# Replacements in a minibinder against chromophore lyase CpcS/CpeS

The target is chromophore lyase CpcS/CpeS from Nostocales.

Target sequence: MNIQEFFELSAGKWFSHRTSHHHTFKQSEDGKSTIIIENLTKEHPEVIRLCQKYDIAPQLALCGAKVSWDNVMELSKAKRQANKLFVVIPDENHPQTGKLIEETNATEQTPVIGKYELGSDEAFTITIEQETITLEERLWFASPNLRMRVSVIKCPNGFSMSSFSSEIRMGGTAPAKTSEAANTAAN

Starting binder sequence: MRKRLSFEEAIELMKERGIDPNSPDAVAFLVLYGYFYTGKPIVVDFDDLENPTPESLEKVYEKIIKQME

The predicted pose of the binder on its target:
């Protein structure tokens, strides 16, 4: 599986079960959400905007995606919808590695630039380093309709938090027009 | 050192955690079990995720056990 195929398979609506472990107090938390992933072509206005915000030439982008959490199917009183826009910037001549630039909730002014690698094991790994904190996240498809996500936060003082998510596709595999046709659709 | 679960033990553990053994969450549980045991991304060949049966879930378990060897 190449990087483009990985993102094409990611598109759609997913039901997520997340368990987080806070190692400081030996506590676990469970959460459920609905995730909607919409792929964006490199020509999409939001992809271009995010590239320009970080002084990156838009033609270097492979693609982007808009991710939103839909809490309508959860116990969602205090939980609000969140969204994220990200853009994939492959390394020159090595598309399996590169940068991932992200923006959460549009109003946040945090320059988040991560590194990605799609390994030979077909796991997508994201690493974000900010000062003394490292976030590592690993995603893979256990099957076309089941995506796994494992996240670890590490601090120099020994604090760590782990989370484990299963993401189950709702309504089966997305039609081809949601992946490839969306890249050619008028935006 | 790592605890291996029989299929029956895995089903009992799912029930203890409120996971319906006839749901897609049961497949996810088995994949995570294999991942924690091996440290490897576990892949299964499973097309009927929406309506797993005891028979199809056992086949998933067997595929995961093979990846643990």
């Amino acid at each position: 599986m190449n990087i483009q195929e990985f993102f094409e398979l990611s598109a759609g609506k997913w039901f997520s079960h997340r368990t987080s472990h806070h190692h400081t107090f030996k506590q676990s938390e469970d959460g459920k959400s609905t995730i909607i992933i919409e792929n964006l072509t490199k020509e999409h206005p939001e992809v271009i905007r995010l590239c320009q915000k970080y002084d990156i030439a838009p033609q270097l982008a492979l693609c982007g995606a808009k991710v939103s959490w839909d809490n309508v199917m959860e116990l969602s009183k205090a939980k609000r919808q969140a969204n994220k826009l990200f853009v994939v910037i492959p390394d020159e001549n090595h598309p399996q590695t590169g940068k991932l630039i992200e923006e959460t909730n549009a109003t946040e002014q945090t320059p988040v630039i991560g590194k990605y690698e799609l390994g030979s094991d077909e796991a997508f790994t994201i690493t974000i380093e900010q000062e003394t904190i490292t976030l590592e996240e690993r995603l893979w498809f256990a099957s076309p309709n089941l995506r796994m996500r494992v996240s670890v936060i590490k601090c120099p003082n020994g604090f760590s938090m782990s989370s484990f998510s299963s993401e189950i596709r709702m309504g089966g595999t997305a039609p081809a027009k949601t992946s490839e046709a969306a890249n050619t659709a008028a935006n | 050192m790592r605890k291996r679960l029989s299929f029956e033990e895995a089903i009992e553990l799912m029930k203890e955690r409120g996971i319906d053994p006839n749901s897609p969450d049961a497949v996810a549980f088995l994949v995570l079990y294999g991942y924690f045991y091996t440290g490897k991304p576990i892949v299964v060949d499973f097309d009927d995720l929406e309506n797993p049966t005891p028979e199809s879930l056992e086949k998933v378990y067997e595929k995961i056990i093979k990846q643990m060897e």

Every structure and outcome here comes from a model's prediction rather than from an experiment.

## V31I and L49I

What's the binding verdict on the binder replacements V31I and L49I?

Prediction: Favorable, with stronger binding expected. In helix 2, I31 keeps valine's contacts with target A142 and M148 and also reaches W140. In helix 3, I49 stays against target L146 and trades N145 for I168. Elsewhere, binder L32 gains target F164 while binder A28 leaves target L146. Fuller hydrophobic packing probably helps, though neither replacement is tested alone. This mutant becomes the template, the best design so far and the basis for comparison.

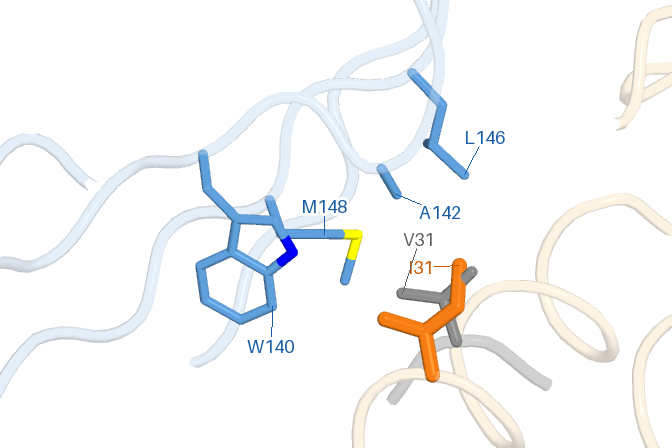
V31I, with the old side chain gray, the new one orange, and target W140, A142, L146 and M148 blue. These views use one predicted model apiece and draw its polar contacts as dashes; the description keeps to bonds found in a majority of the models.

## P24N and P41I

Could P24N and P41I boost the binder's predicted hold on the target?

Prediction: No, they likely reduce binding greatly. In the template, P24 of helix 2 rests on target I168, and loop residue P41 lies against target D121, A123, R138 and W140. The mutant cannot be placed reliably. Proline restricts the backbone, so these replacements may cost both shape and packing. The template stays.

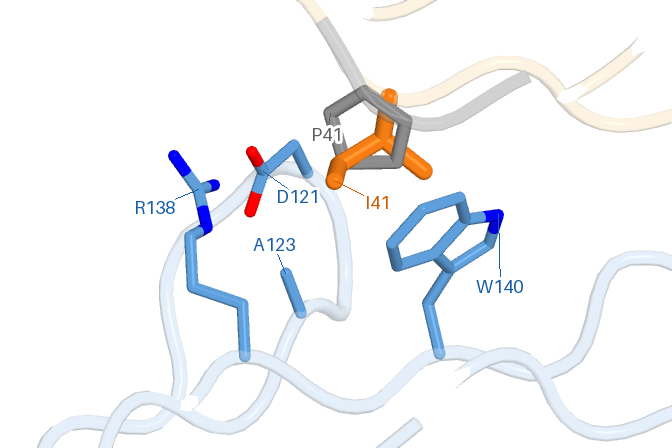
P41I beside target D121, A123, R138 and W140.

## V44P and I49L

Is V44P with I49L a predicted gain-of-affinity change?

Prediction: No, computed affinity falls sharply, and no dependable complex emerges. Loop residue V44 makes a backbone-to-backbone hydrogen bond with target A142, while binder I49 meets target L146 and I168. The starting design docks with L49, so suspicion falls on the proline, which lacks an amide hydrogen and pairs poorly with strands. Neither replacement is kept.

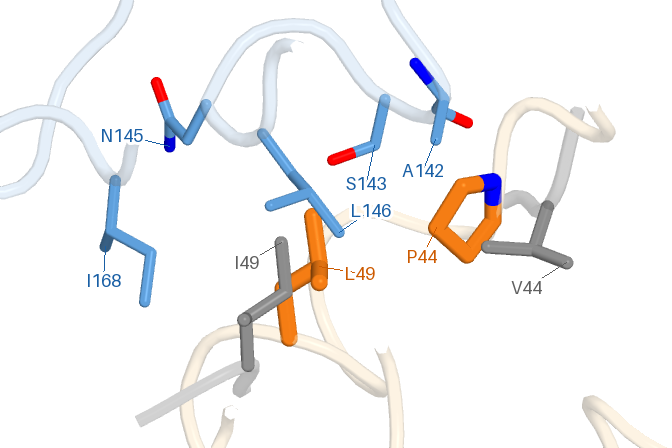
I49L and V44P, laid onto the template's pose, near target A142, N145, L146 and I168.

## I31V and L32I

What's the binding verdict on I31V with L32I?

Prediction: Unfavorable, with weaker binding expected. Both helix 2 positions still touch target M148, but V31 loses target W140 and I32 loses target F164. Binder D25 also gives up its hydrogen bond to target H17. Valine is smaller, and isoleucine branches nearer the backbone than leucine, so both may fall short of the aromatic rings. The template is unchanged.

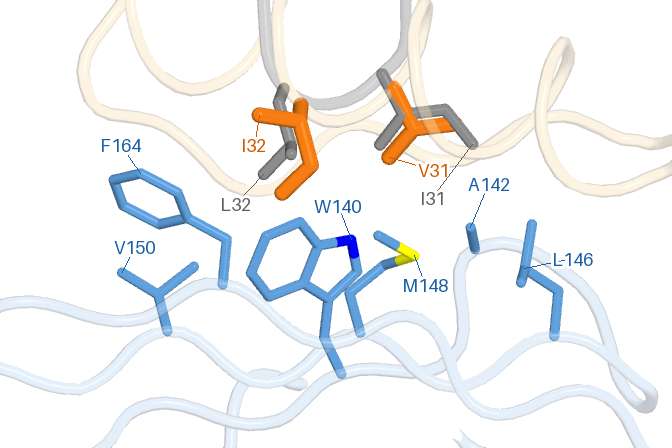
I31V and L32I facing target W140, A142, M148 and F164.

## L32D and Y35A

Could L32D and Y35A boost modelled binding?

Prediction: No, they likely weaken it severely. In the template's helix 2, L32 covers target M148 and F164, and Y35 covers target W140 and V150. The mutant has no trustworthy placement. Burying a charge and removing a large ring could each spoil this hydrophobic patch. Both are discarded.

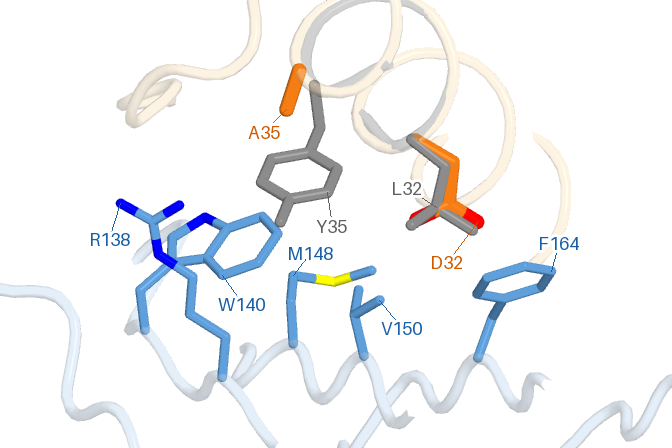
L32D and Y35A, overlaid on the template's pose, with target W140, M148, V150 and F164.

## D25N and I49L

Do D25N and I49L bring a predicted gain in affinity?

Prediction: No, they reduce computed affinity. D25 in helix 2 hydrogen-bonds to target H17 and packs against it, whereas N25 only grazes target H17, S166 and I168. Binder L49 keeps target L146 but exchanges I168 for N145. A neutral amide may be a poorer partner for histidine than a carboxylate, though either replacement could be responsible. The template stands.

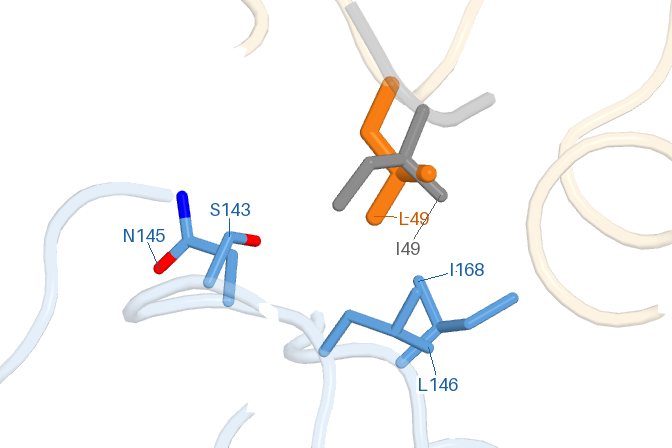
I49L beside target S143, N145, L146 and I168.

## L13E and F46I

What's the binding verdict on L13E and F46I?

Prediction: Favorable, with stronger modelled binding. Position 13 in helix 1 has no lasting target contact before or after. In helix 3, F46 brushes target S143, and I46 has no steady partner. Binder P41 loses target R138. These contacts do not explain the improvement. The mutant becomes the template.

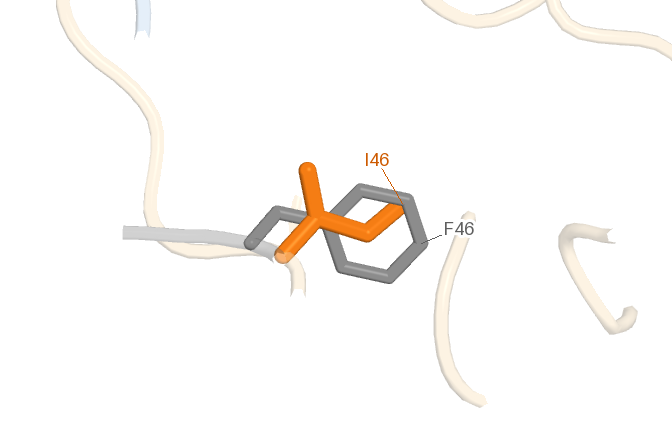
F46I, with no target residue near enough to draw.

## I31N and F36L

Could I31N and F36L tighten the predicted interaction?

Prediction: No, they likely loosen it greatly, and the binder's position becomes uncertain. In the template, I31 sits on target W140, A142 and M148, while F36, also in helix 2, meets target F164. A polar amide probably suits the first site poorly, and leucine gives up ring-to-ring contact at the second. Neither is carried forward.

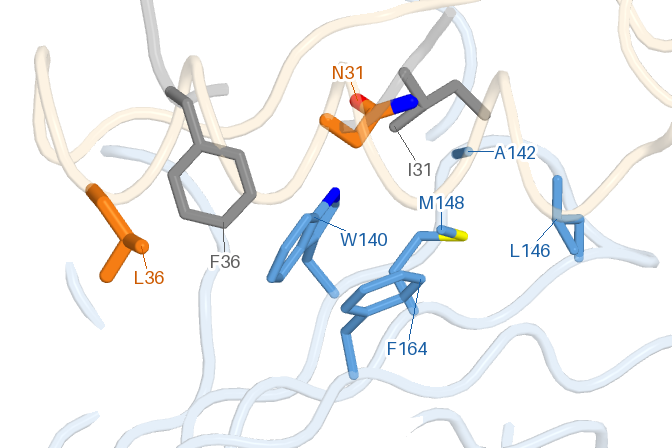
I31N and F36L near target W140, A142, M148 and F164.

## D25N and V44S

Is D25N with V44S expected to gain affinity?

Prediction: No, modelled affinity drops steeply, with no reliable docking. Template D25 hydrogen-bonds to target H17, and V44 both bonds to and packs against target A142. The earlier D25N mutant still docks, which hints that V44S adds harm. Serine can make the same backbone bond, but is less hydrophobic and less inclined to an extended shape. The template is retained.

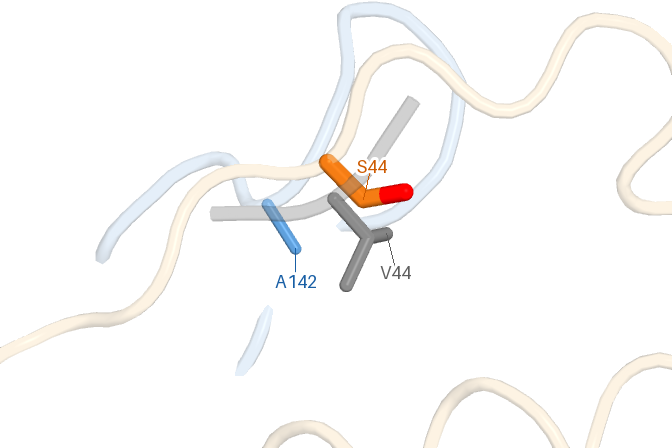
V44S next to target A142.

## I31Q and E50G

What's the binding verdict on I31Q with E50G?

Prediction: Unfavorable, with much weaker binding expected and no well-defined complex. Glutamine brings a polar group to where I31 nestles against target W140, A142 and M148. Binder E50 only skims target I168 and R169, but glycine could loosen helix 3. The two effects cannot be separated, and the template stays.

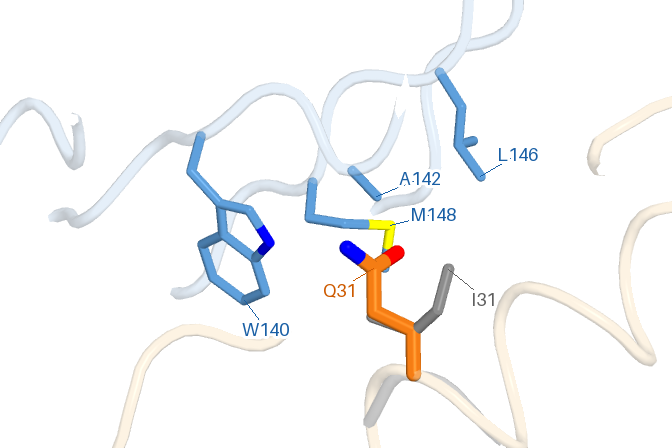
I31Q, superimposed on the template's pose, among target W140, A142, L146 and M148.

## V27I and F36I

Could V27I and F36I boost the binder's computed grip?

Prediction: No, they likely reduce binding by a wide margin. Position 27 in helix 2 hardly reaches target L146 with either side chain. I36 loses phenylalanine's contact with target F164 and finds no steady substitute, while binder V44 stops packing against target A142. The missing ring is the likelier cause, though it is not isolated. Both replacements are dropped.

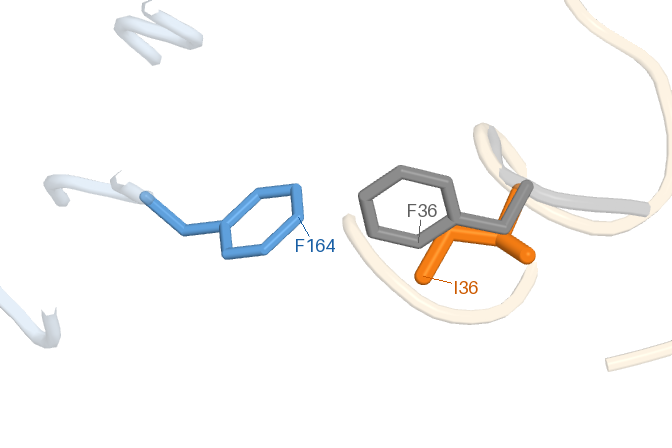
F36I with target F164.

## I42Y and I49F

Are I42Y and I49F a predicted gain-of-affinity pair?

Prediction: No, expected affinity is far lower, and the mutant finds no convincing pose. Loop residue I42 makes a backbone hydrogen bond to target W140, and binder I49 fits against target N145, L146 and I168. Bulky rings might distort the loop or crowd the helix 3 contact. The template remains.

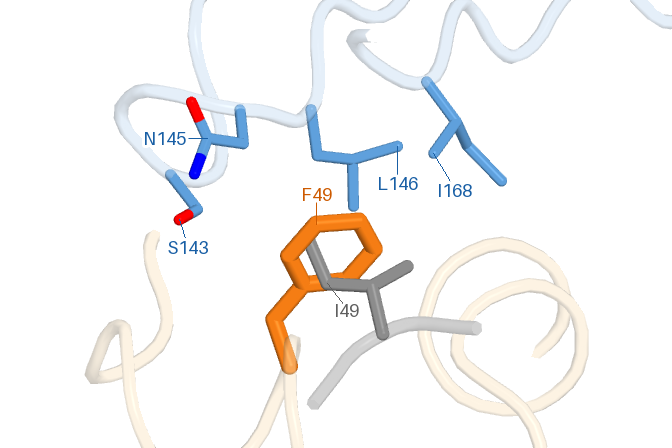
I49F beside target S143, N145, L146 and I168.

## I31D and E50K

What's the binding verdict on I31D with E50K?

Prediction: Unfavorable, with far weaker computed binding and no credible placement. Aspartate puts a charge where I31 touches target W140, A142 and M148. E50K reverses a charge at the rim, by target I168 and R169. As with asparagine and glutamine, polarity at binder position 31 is a plausible cause, although each comes with a second replacement. Neither change is kept.

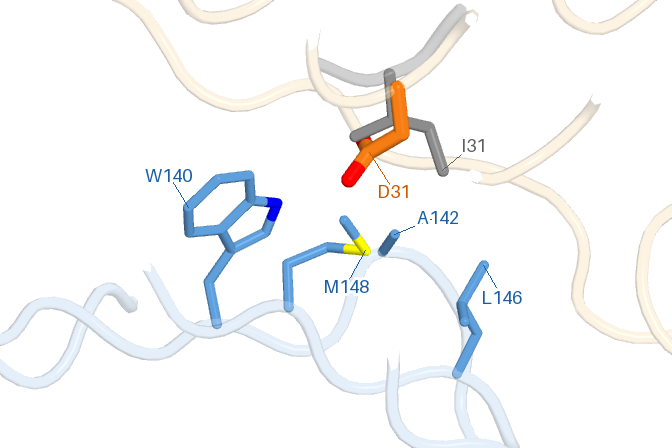
I31D, laid onto the template's pose, facing target W140, A142, L146 and M148.

## I46D and D47E

Could I46D and D47E boost predicted binding?

Prediction: Yes, they likely boost it. I46 has no steady partner, but D46 hydrogen-bonds to target S143 and N145, including the N145 backbone, and packs against P144 and N145. Its helix 3 neighbor at position 47 makes no lasting contact either way. Binder F36 gains target V150, while binder I49 loses target I168. A short carboxylate seems well suited to the hydrogen-bond donors of this turn, though E47 may contribute indirectly. Both enter the template.

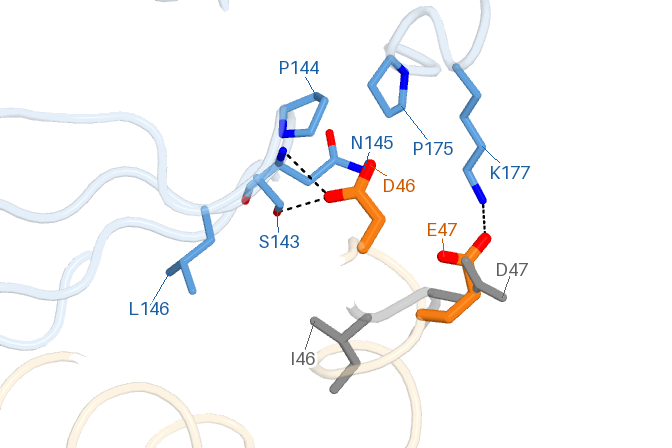
I46D and D47E near target S143, P144, N145 and L146.

## D46H and E47R

Is D46H with E47R a modelled gain in affinity?

Prediction: No, computed affinity is greatly reduced. H46 merely brushes target S143, aspartate's hydrogen bonds vanish, and binder I49 loses target N145. R47, like E47, has no steady target partner. Histidine probably cannot reproduce the compact carboxylate's bonding, and the charge reversal beside it may also matter. The template keeps D46 and E47.

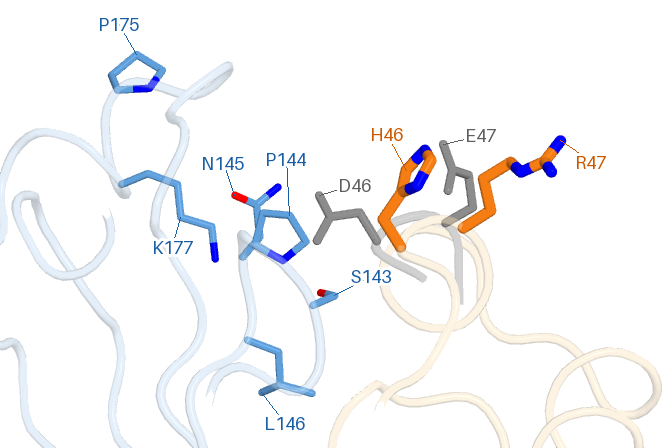
D46H and E47R near target S143, P144, N145 and L146.

## D25R and F29L

What's the binding verdict on D25R and F29L?

Prediction: Unfavorable, with weaker binding expected. R25 lies against target H17 without aspartate's hydrogen bond, suggesting that this site prefers a negatively charged acceptor. Position 29 in helix 2 makes no lasting target contact in either form. Binder A28 gains target M148 and binder F36 loses target V150, so shifted packing may also contribute. The template stands.

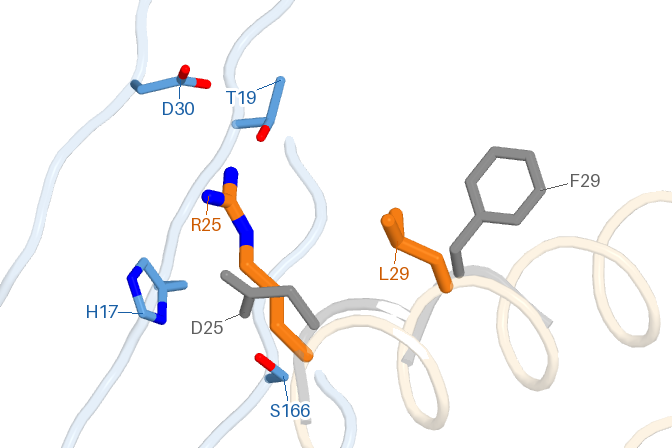
D25R and F29L with target H17, T19, D30 and S166.

## L32M and P41L

Could L32M and P41L strengthen the modelled hold on the target?

Prediction: No, they likely reduce binding. M32 keeps target F164 but loses M148. Binder L41 keeps target D121 and W140 and adds A123, while binder Y35 loses target R138. The added contact may not repay the lost packing and the greater flexibility of both new residues. Neither is adopted.

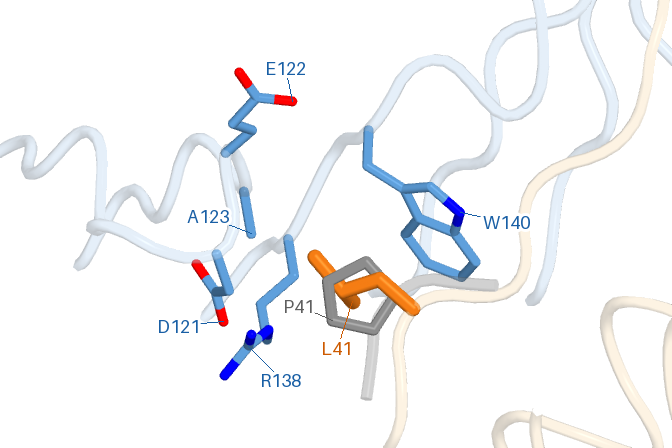
P41L among target D121, A123, R138 and W140.

## L32I and D46F

Do L32I and D46F give a computed gain in affinity?

Prediction: No, expected affinity falls heavily, and the bound arrangement is unresolved. Template L32 spans target M148 and F164, and D46 bonds to target S143 and N145. Phenylalanine's side chain cannot make those hydrogen bonds, and I32 may again miss target F164. The template stays.

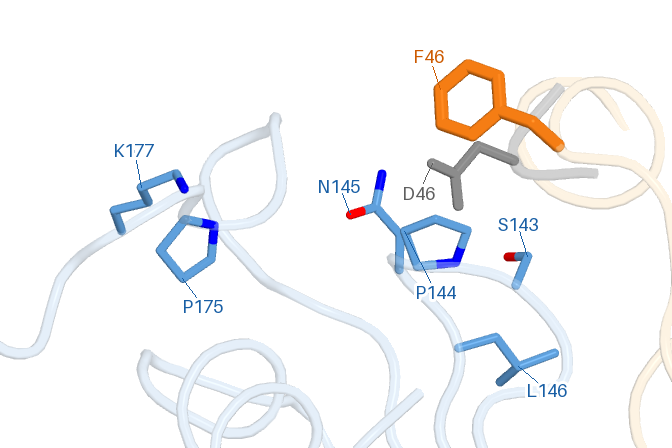
D46F beside target S143, P144, N145 and L146.

## What the predictions favor

The best design overall is the I46D and D47E mutant. It differs from the start by L13E, V31I, F46D, D47E and L49I, has a confidently modelled interface, and is predicted to bind far better than the starting design.

Final binder sequence: MRKRLSFEEAIEEMKERGIDPNSPDAVAFLILYGYFYTGKPIVVDDEDIENPTPESLEKVYEKIIKQME

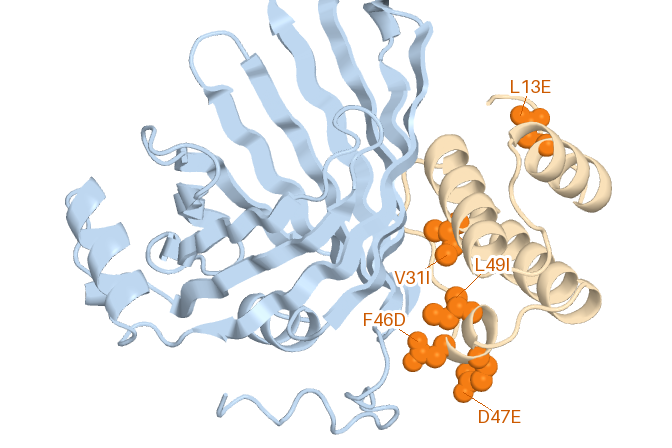
The whole final complex, with the target pale blue, the binder pale orange, and side chains that differ from the start as orange spheres.

The predictions favor a hydrophobic face on binder helix 2, laid across the target's strands. It uses isoleucine at 31 for target W140 and M148, leucine at 32 for target M148 and F164, tyrosine at 35 for target R138, W140 and V150, and phenylalanine at 36 for target V150 and F164. Earlier in that helix, P24 rests on target I168 and D25 hydrogen-bonds to target H17.

In the binder loop, they favor P41 against target D121 and W140, valines at 43 and 44 against target A142, and backbone hydrogen bonds from I42 to target W140 and from V44 to target A142. In helix 3, they favor aspartate at 46 for the target's S143 to N145 turn, and isoleucine at 49 for target N145 and L146.

They disfavor polar or charged residues at binder positions 31 and 32, losing the rings at 35 and 36, replacing the aspartates at 25 and 46 or the prolines at 24 and 41, proline or serine at 44, and aromatic bulk at 42 and 49. Since every mutant carries two replacements, each single-position preference remains an inference.